Student: The target is a WbqC family protein from a Saprospiraceae bacterium.

Target sequence: MQEIQFCELSFLPPISFFILLAQESVIIEKHENYQKRSFRNKCIIATSEGPLTLTIPLRKGKHQRQPVTEVTIAYDEPWQNIHLSSITTAYHNAPFFEYYFNKLERIYRNAGDHLFLFNIKLLGEICDLLQLGFPPFTGKYLKDPGGIDWRGIVTPRNYQKIRVPKYNQVFEDRHEYLNNLSIIDLLFCLGPETTRYLKSAKMEFEFDIAGM

Starting binder: SSGYTVDEKEDYIWKYTLQFAKKQGLSAAQFLRLYRYFVKKYAPDEDNDYGQYFEEEDAIIKNFLKSLFGPDNTELISKALELADFLKKKFNQ

Structure prediction before any mutation:
């Protein structure tokens, strides 16, 4: 019997989440409060200069302690165009950029008002592209869920401590390899081979990783 | 105060809990549950909900460890209590 993996719903999640999704029984936490400094509204991509964080701006995000499903996106700044431009600049030379970019752009252009719903739309598209089932949601908040609890483990500060297998990256000739980036790095670099990578990958925990 | 930021405490908790987990042969699930417990207890920040962990510290941690390792694994529970005491002292709590 597979142990259930409890995860928060992240924005364009790191590769480690998709390894779990491809190999294990994942349940998405739906009844938590929003937590700052997390991949709920941030993802990390590669650029020629190293890693770059893309951030979805949130309404009242600095001081809000509200259900994650009630968090809304701020449109004071053109974050959609900024993200899409950054992704294009970083990945236009990736082998599979043109194959996947328009699908992402379509979802970005129709992001809506709620962070959780936008993240669901992105995850749903990526799961379809990878031929993975969309994971179920928790029915209530589980303080001690009993399986393997990943909630709060993989964060913008800690993500490098989850080692995932290497693959050929766009900027491997410009800077050191970047571990456990957003799934879109893997999609743009590996394309159709992404699902095979995810299903065979072995994750490892590491001590602090120099070079981050 | 201990002189450590929340981020530094989390890094030390990760390091020492992972060292403990590797030495004792803990599963990934046991490591992650132990790490999360120590972060909530010794590296709280305003975004975390840890109110239920303000009860009697030793009684709560020993019950947690019995749940994590099984009540009969007294040697492992004792070693984990030593790690908890080390972290408590390190962070001046």
């Amino acid at each position: 019997m597979q142990e259930i993996q409890f995860c928060e719903l992240s924005f364009l999640p790191p590769i480690s989440f998709f390894i779990l999704l491809a190999q294990e029984s994942v349940i998405i936490e739906k009844h938590e409060n929003y937590q700052k400094r997390s991949f709920r509204n941030k993802c990390i991509i590669a650029t020629s200069e190293g890693p770059l964080t893309l951030t979805i701006p949130l309404r009242k995000g600095k001081h809000q302690r509200q259900p994650v499903t009630e968090v809304t996106i701020a449109y004071d700044e053109p974050w959609q165009n900024i993200h899409l431009s950054s992704i294009t600049t970083a990945y236009h030379n990736a082998p599979f950029f043109e194959y996947y970019f328009n699908k992402l752009e379509r979802i970005y252009r129709n992001a809506g008002d709620h962070l959780f719903l936008f993240n669901i739309k992105l995850l749903g598209e990526i799961c379809d592209l990878l031929q993975l089932g969309f994971p179920p949601f928790t029915g209530k908040y589980l303080k001690d869920p009993g399986g393997i609890d990943w909630r709060g483990i993989v964060t913008p500060r800690n993500y490098q401590k989850i080692r995932v297998p290497k693959y050929n990256q766009v900027f491997e000739d410009r800077h050191e390899y970047l571990n456990n980036l957003s799934i879109i790095d893997l999609l743009f670099c590996l394309g159709p081979e992404t699902t095979r990578y995810l299903k065979s990958a072995k994750m490892e925990f590491e001590f602090d990783i120099a070079g981050m | 105060s201990s002189g450590y930021t929340v981020d530094e405490k989390e890094d030390y908790i990760w390091k020492y809990t992972l060292q403990f987990a590797k030495k004792q042969g803990l599963s990934a699930a046991q490591f992650l549950r132990l790490y999360r417990y120590f972060v909530k207890k010794y590296a709280p920040d305003e975004d975390n909900d840890y109110g239920q962990y303000f009860e009697e510290e030793d009684a709560i941690i020993k019950n947690f460890l019995k749940s994590l390792f099984g009540p009969d694994n007294t040697e492992l529970i004792s070693k984990a209590l030593e790690l908890a005491d080390f972290l408590k002292k390190k962070f001046n709590q």

All structures and binding outcomes here come from computation, not measurement.

The binder's loop residue N48 has no steady contact with the target. Would N48F tighten or loosen the predicted grip?

Tutor: Tighten it, by a lot. F48 packs against target Q35 and G152, and nearby binder D47 gains a backbone hydrogen bond to target K36. The ring probably anchors the loop by covering unused surface. This becomes the running best.

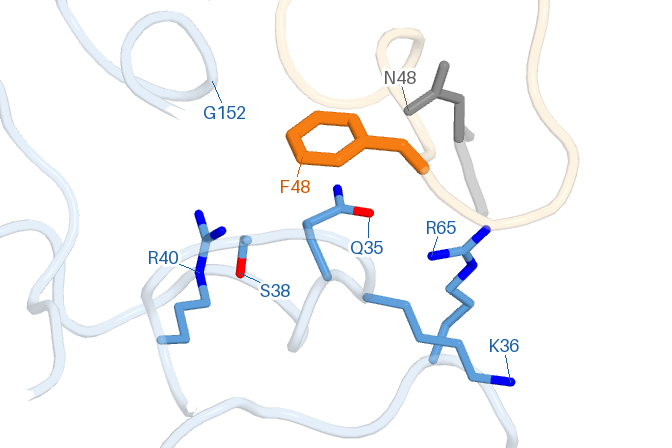
N48F near target Q35 and G152, with the old side chain gray, the new one orange and target residues blue. Dashes in these pictures mark polar contacts in a single prediction; the discussion ignores those that don't recur across predictions.

Student: A28, in the binder's second helix, touches target F205. Tighter or looser predicted binding after A28K?

Tutor: Tighter. K28 reaches target I148 and W150 as well as F205, so lysine's long carbon stem probably covers hydrophobic surface that alanine cannot. The running best now includes it.

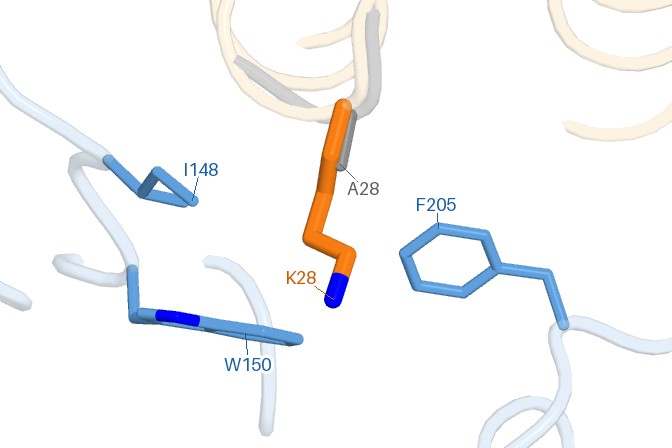
A28K beside target I148, W150 and F205.

Student: L32, on the same helix, rests against target W150, I153 and F205. Is the L32K variant expected to keep, gain or lose binding?

Tutor: Likely to lose a great deal, and the complex cannot be modelled with confidence. Position 32 presumably sits too deep in this hydrophobic patch to accommodate a charge. L32 stays.

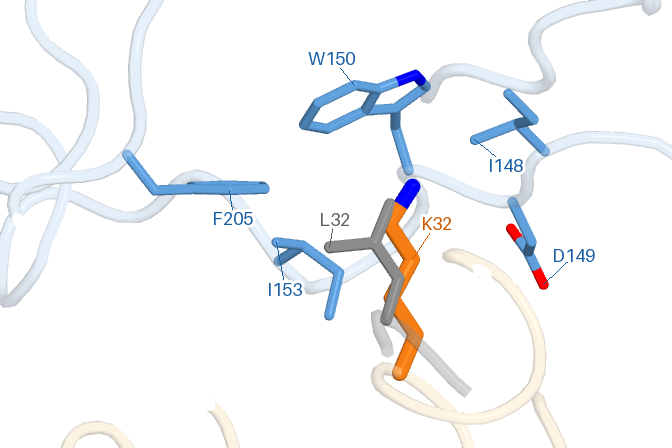
L32K with target W150, I153 and F205.

Student: In the binder's first helix, E10 grazes target R157, N158 and K161, and Q19 touches target F207. Binder R36, in the second, packs on target D149 and I153, forms a salt bridge with D149, and hydrogen-bonds to the backbone of D149 and R151. Which direction does predicted affinity move with E10W+Q19M+R36I?

Tutor: Sharply downward, so all three are dropped. W10 meets target I153 and N158, M19 has no steady partner, and I36 keeps the packing but cannot make arginine's polar bonds. Losing those may matter, though no replacement is isolated.

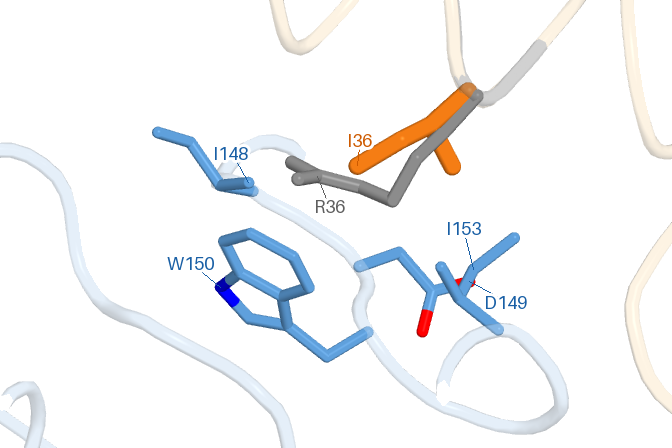
R36I near target D149 and I153.

Student: D7, in the binder's first helix, forms salt bridges with target R37 and R157. Is modelled binding better after D7N, or not?

Tutor: Not better; essentially unchanged. N7 gives up both bridges but hydrogen-bonds to R157, so a neutral polar group seems sufficient. The running best keeps D7.

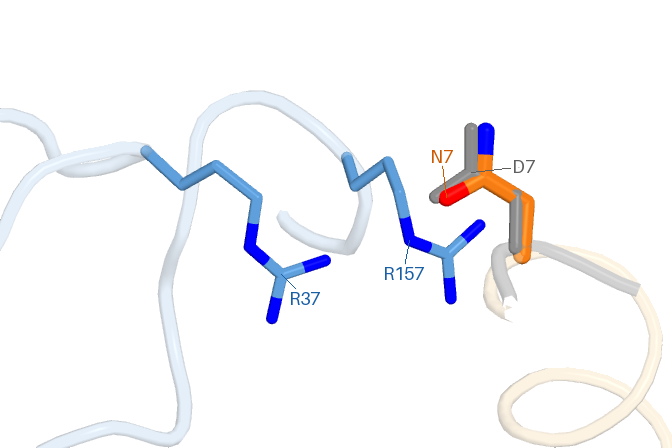
D7N with target R37 and R157.

Student: Binder K15, in the first helix, brushes target F207; R36 holds target D149, R151 and I153; and I61, in the third helix, has no steady contact. Would K15Y+R36K+I61P tighten or loosen the modelled grip?

Tutor: Tighten it, and all three join the running best. Y15 lies against target F207 and I209, K36 preserves the salt bridge and backbone hydrogen bonds, and P61 makes no lasting contact. The added aromatic packing could help, but this variant cannot assign credit.

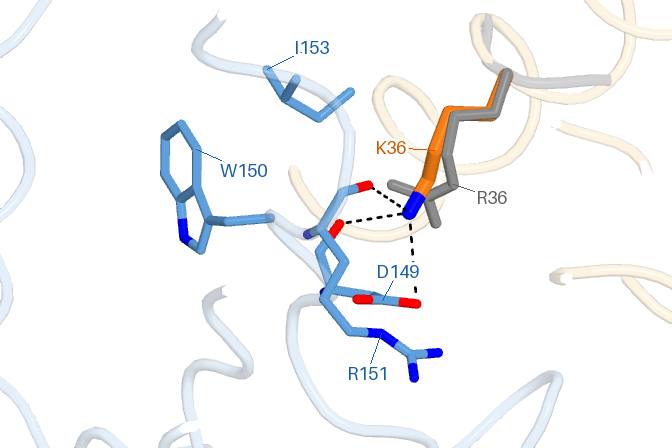
R36K beside target D149, R151 and I153.

Student: The binder's loop residue F54 only skims target K143. Tighter or looser predicted binding after F54W?

Tutor: Looser, so F54 stays. W54 still only skims K143, while binder E10 and D45 lose contacts with target R37. The larger ring may disturb the loop, but its own contacts don't explain the loss.

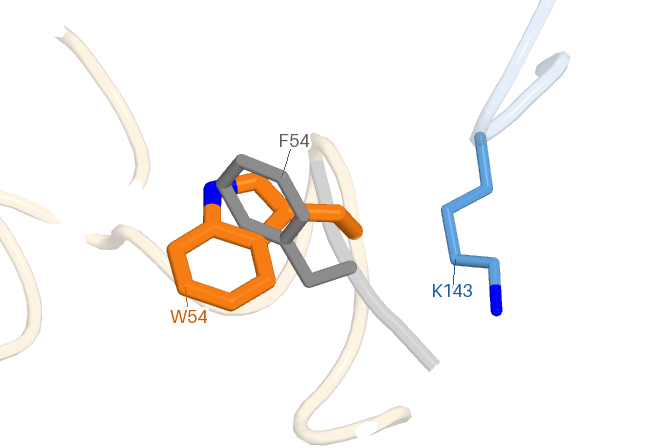
F54W near target K143.

Student: Binder Y15 covers target F207 and I209. Is the reversal Y15K expected to keep, gain or lose binding?

Tutor: Likely to keep it. K15 hardly reaches F207, and binder Y12 loses target I209. Tyrosine stays but looks dispensable, suggesting that the earlier gain owes something to R36K or I61P.

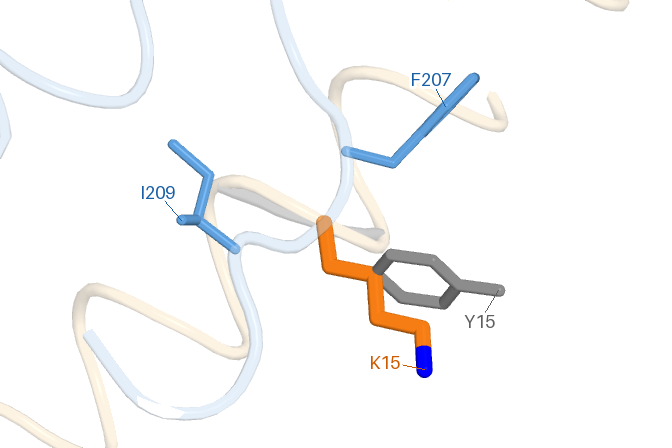
Y15K with target F207 and I209.

Student: Binder V6, in the first helix, grazes target R37, and K36 bonds to target D149 and R151. Binder Q52, in the loop, touches target Q35 and makes a backbone hydrogen bond to target Y141. Which way does predicted affinity move with V6K+K36F+Q52M?

Tutor: Downward, and the variant is set aside. K6 has no steady contact, and M52 keeps the bond to Y141 and packs against it. F36 touches target G152 and I153 but loses lysine's polar bonds, again a plausible but unisolated cause.

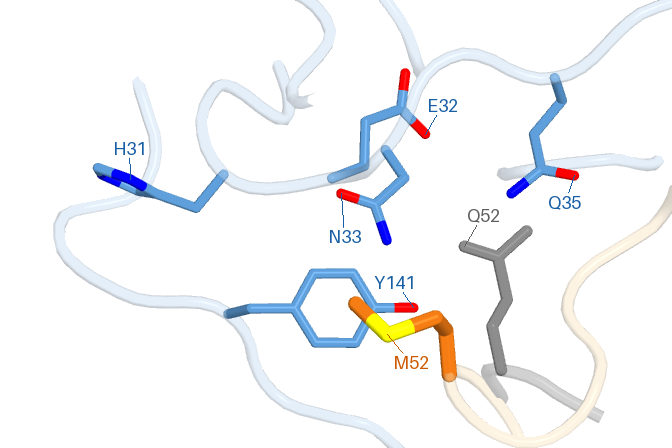
Q52M near target Q35 and Y141.

Student: Binder E10 now forms a salt bridge with target R37. Is computed binding better after E10A, or not?

Tutor: Not better; about the same. A10 touches target R157, and binder D7 regains a salt bridge to that arginine. Neighboring acids may cover for one another here. E10 remains.

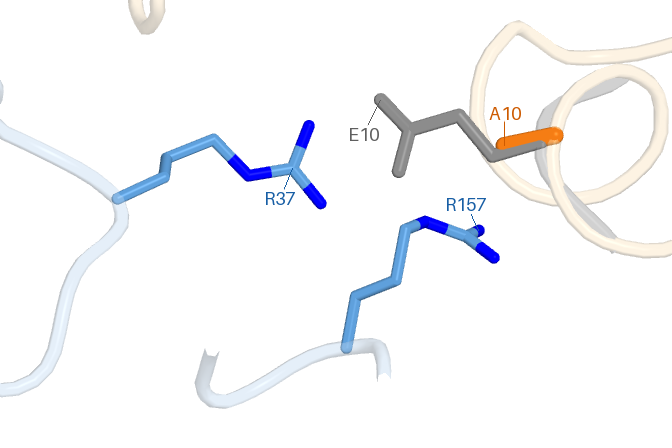
E10A with target R37 and R157.

Student: Binder K28 lies across target I148, W150 and F205. Would K28R tighten or loosen the predicted grip?

Tutor: Neither, likely. R28 touches the same residues, which fits the idea that reach matters here. The running best keeps lysine.

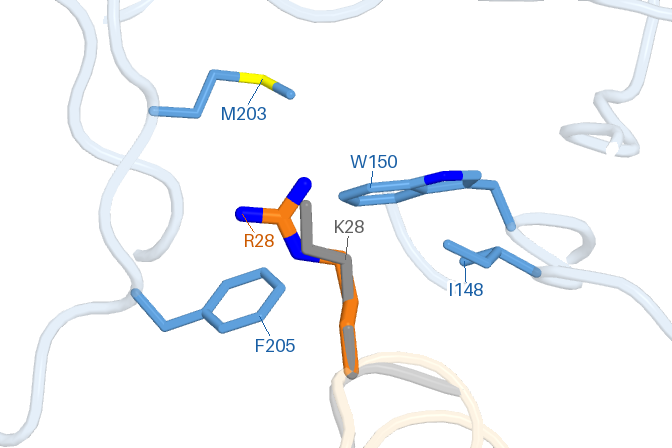
K28R beside target I148, W150 and F205.

Student: Binder Y15 touches target F207 and I209, K28 spans that hydrophobic patch, and loop residue E55 forms a salt bridge with target K143. Tighter or looser modelled binding after Y15F+K28Q+E55H?

Tutor: Neither, really, so none is kept. F15 adds target M212, Q28 retains target I148 and F205 but not W150, and H55 packs on K143 without the bridge. Neither charge seems essential, though the effects could offset one another.

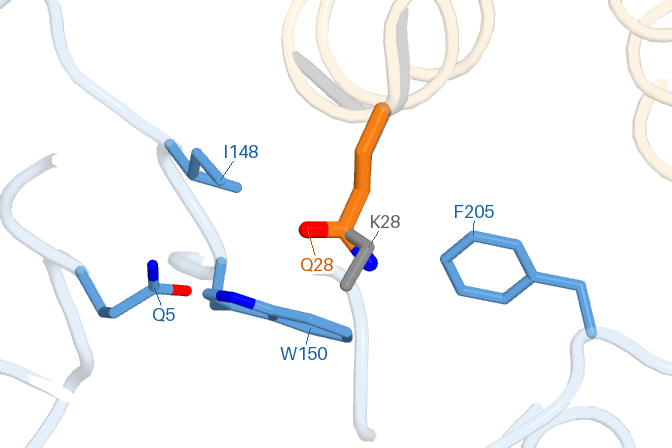
K28Q with target I148, W150 and F205.

Student: L18, in the binder's first helix, rests on target F205 and F207. Binder K36 holds target D149, R151 and I153, while loop residue E46 has no steady contact. Is L18M+K36N+E46L expected to keep, gain or lose binding?

Tutor: Likely to lose heavily, leaving the running best as it is. M18 retains only F207, N36 just brushes R151 and I153, and L46 finds no partner. Asparagine is probably too short and lacks the charge for D149, but losing the F205 contact could also contribute.

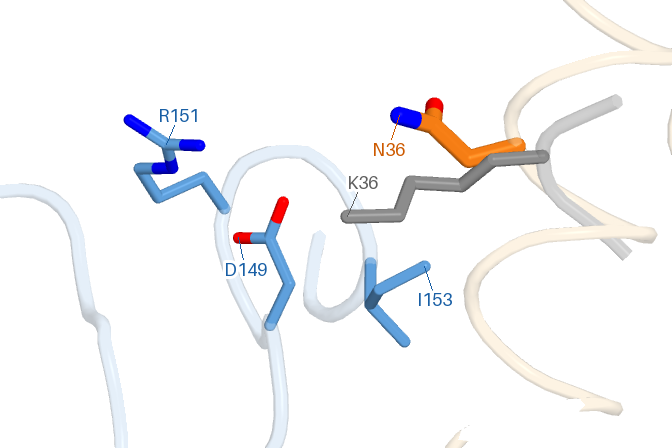
K36N near target D149, R151 and I153.

Student: Binder E10 pairs with target R37, Q19 touches target F207, and E46 is unengaged. Which direction does predicted affinity move with E10D+Q19D+E46I?

Tutor: Nowhere; it stays about level. D10 forms salt bridges with target R157 and K161, D19 still touches F207, and I46 meets R157. Binder D7 and D11 each lose a salt bridge, so contacts seem merely redistributed. Nothing carries forward.

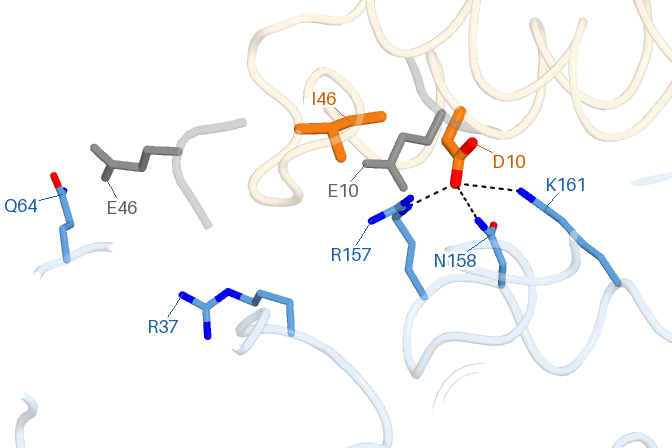
E10D+E46I with target R37, R157, N158 and K161.

Student: Binder L32 sits against target W150, I153 and F205. In the binder's loop, F48 touches target Q35 and G152, and Y53 touches target R151. Is predicted binding better after L32P+F48A+Y53D, or not?

Tutor: Not. It's worse, and the variant is dropped. P32 keeps only I153, A48 scarcely reaches Q35, and D53 hydrogen-bonds to target Y141. Lost packing and proline's strain on the helix are plausible causes, but cannot be separated.

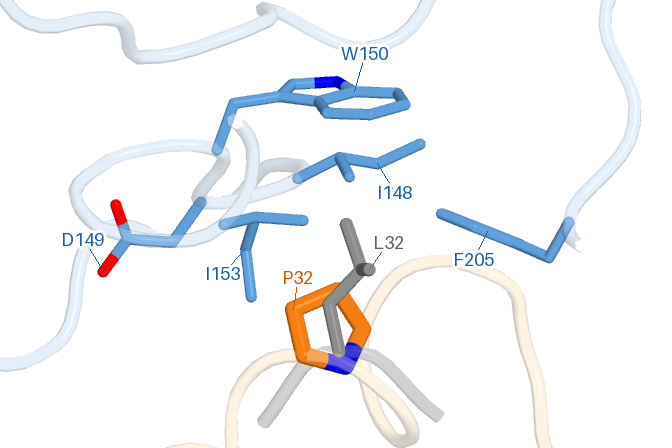
L32P with target W150, I153 and F205.

Student: Which design is best overall?

Tutor: The one carrying K15Y+A28K+R36K+N48F+I61P, predicted to bind far better than the start, with a confidently modelled interface.

Final binder: SSGYTVDEKEDYIWYYTLQFAKKQGLSKAQFLRLYKYFVKKYAPDEDFDYGQYFEEEDAIPKNFLKSLFGPDNTELISKALELADFLKKKFNQ

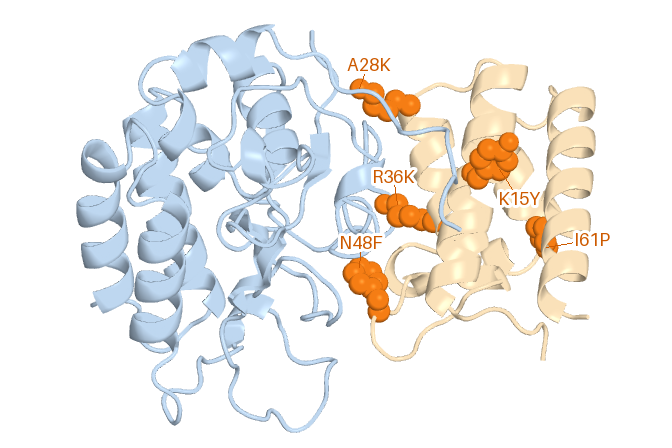
The final complex, with the target pale blue, the binder pale orange and side chains that differ from the start as orange spheres.

Student: What does this target want from a binder?

Tutor: The predictions favor covering its hydrophobic surface around I148, W150, I153, F205 and F207. That suggests leucine at binder position 32 and a long side chain at 28, supported by binder W14, L18 and F31, whose individual contributions are untested. They also favor phenylalanine at binder 48, against target Q35 and G152.

At binder 36, they favor lysine or arginine, reaching target D149 and the backbone of R151; every variant without either fares worse, though always alongside other replacements. Binder acids suit target R37, R157 and K161, but positions 7 and 10 each tolerate losing their charge, and 15 needs no ring.

The predictions argue against lysine at binder 32 and tryptophan at 54 and, less directly, against proline at 32 or shrinking F48.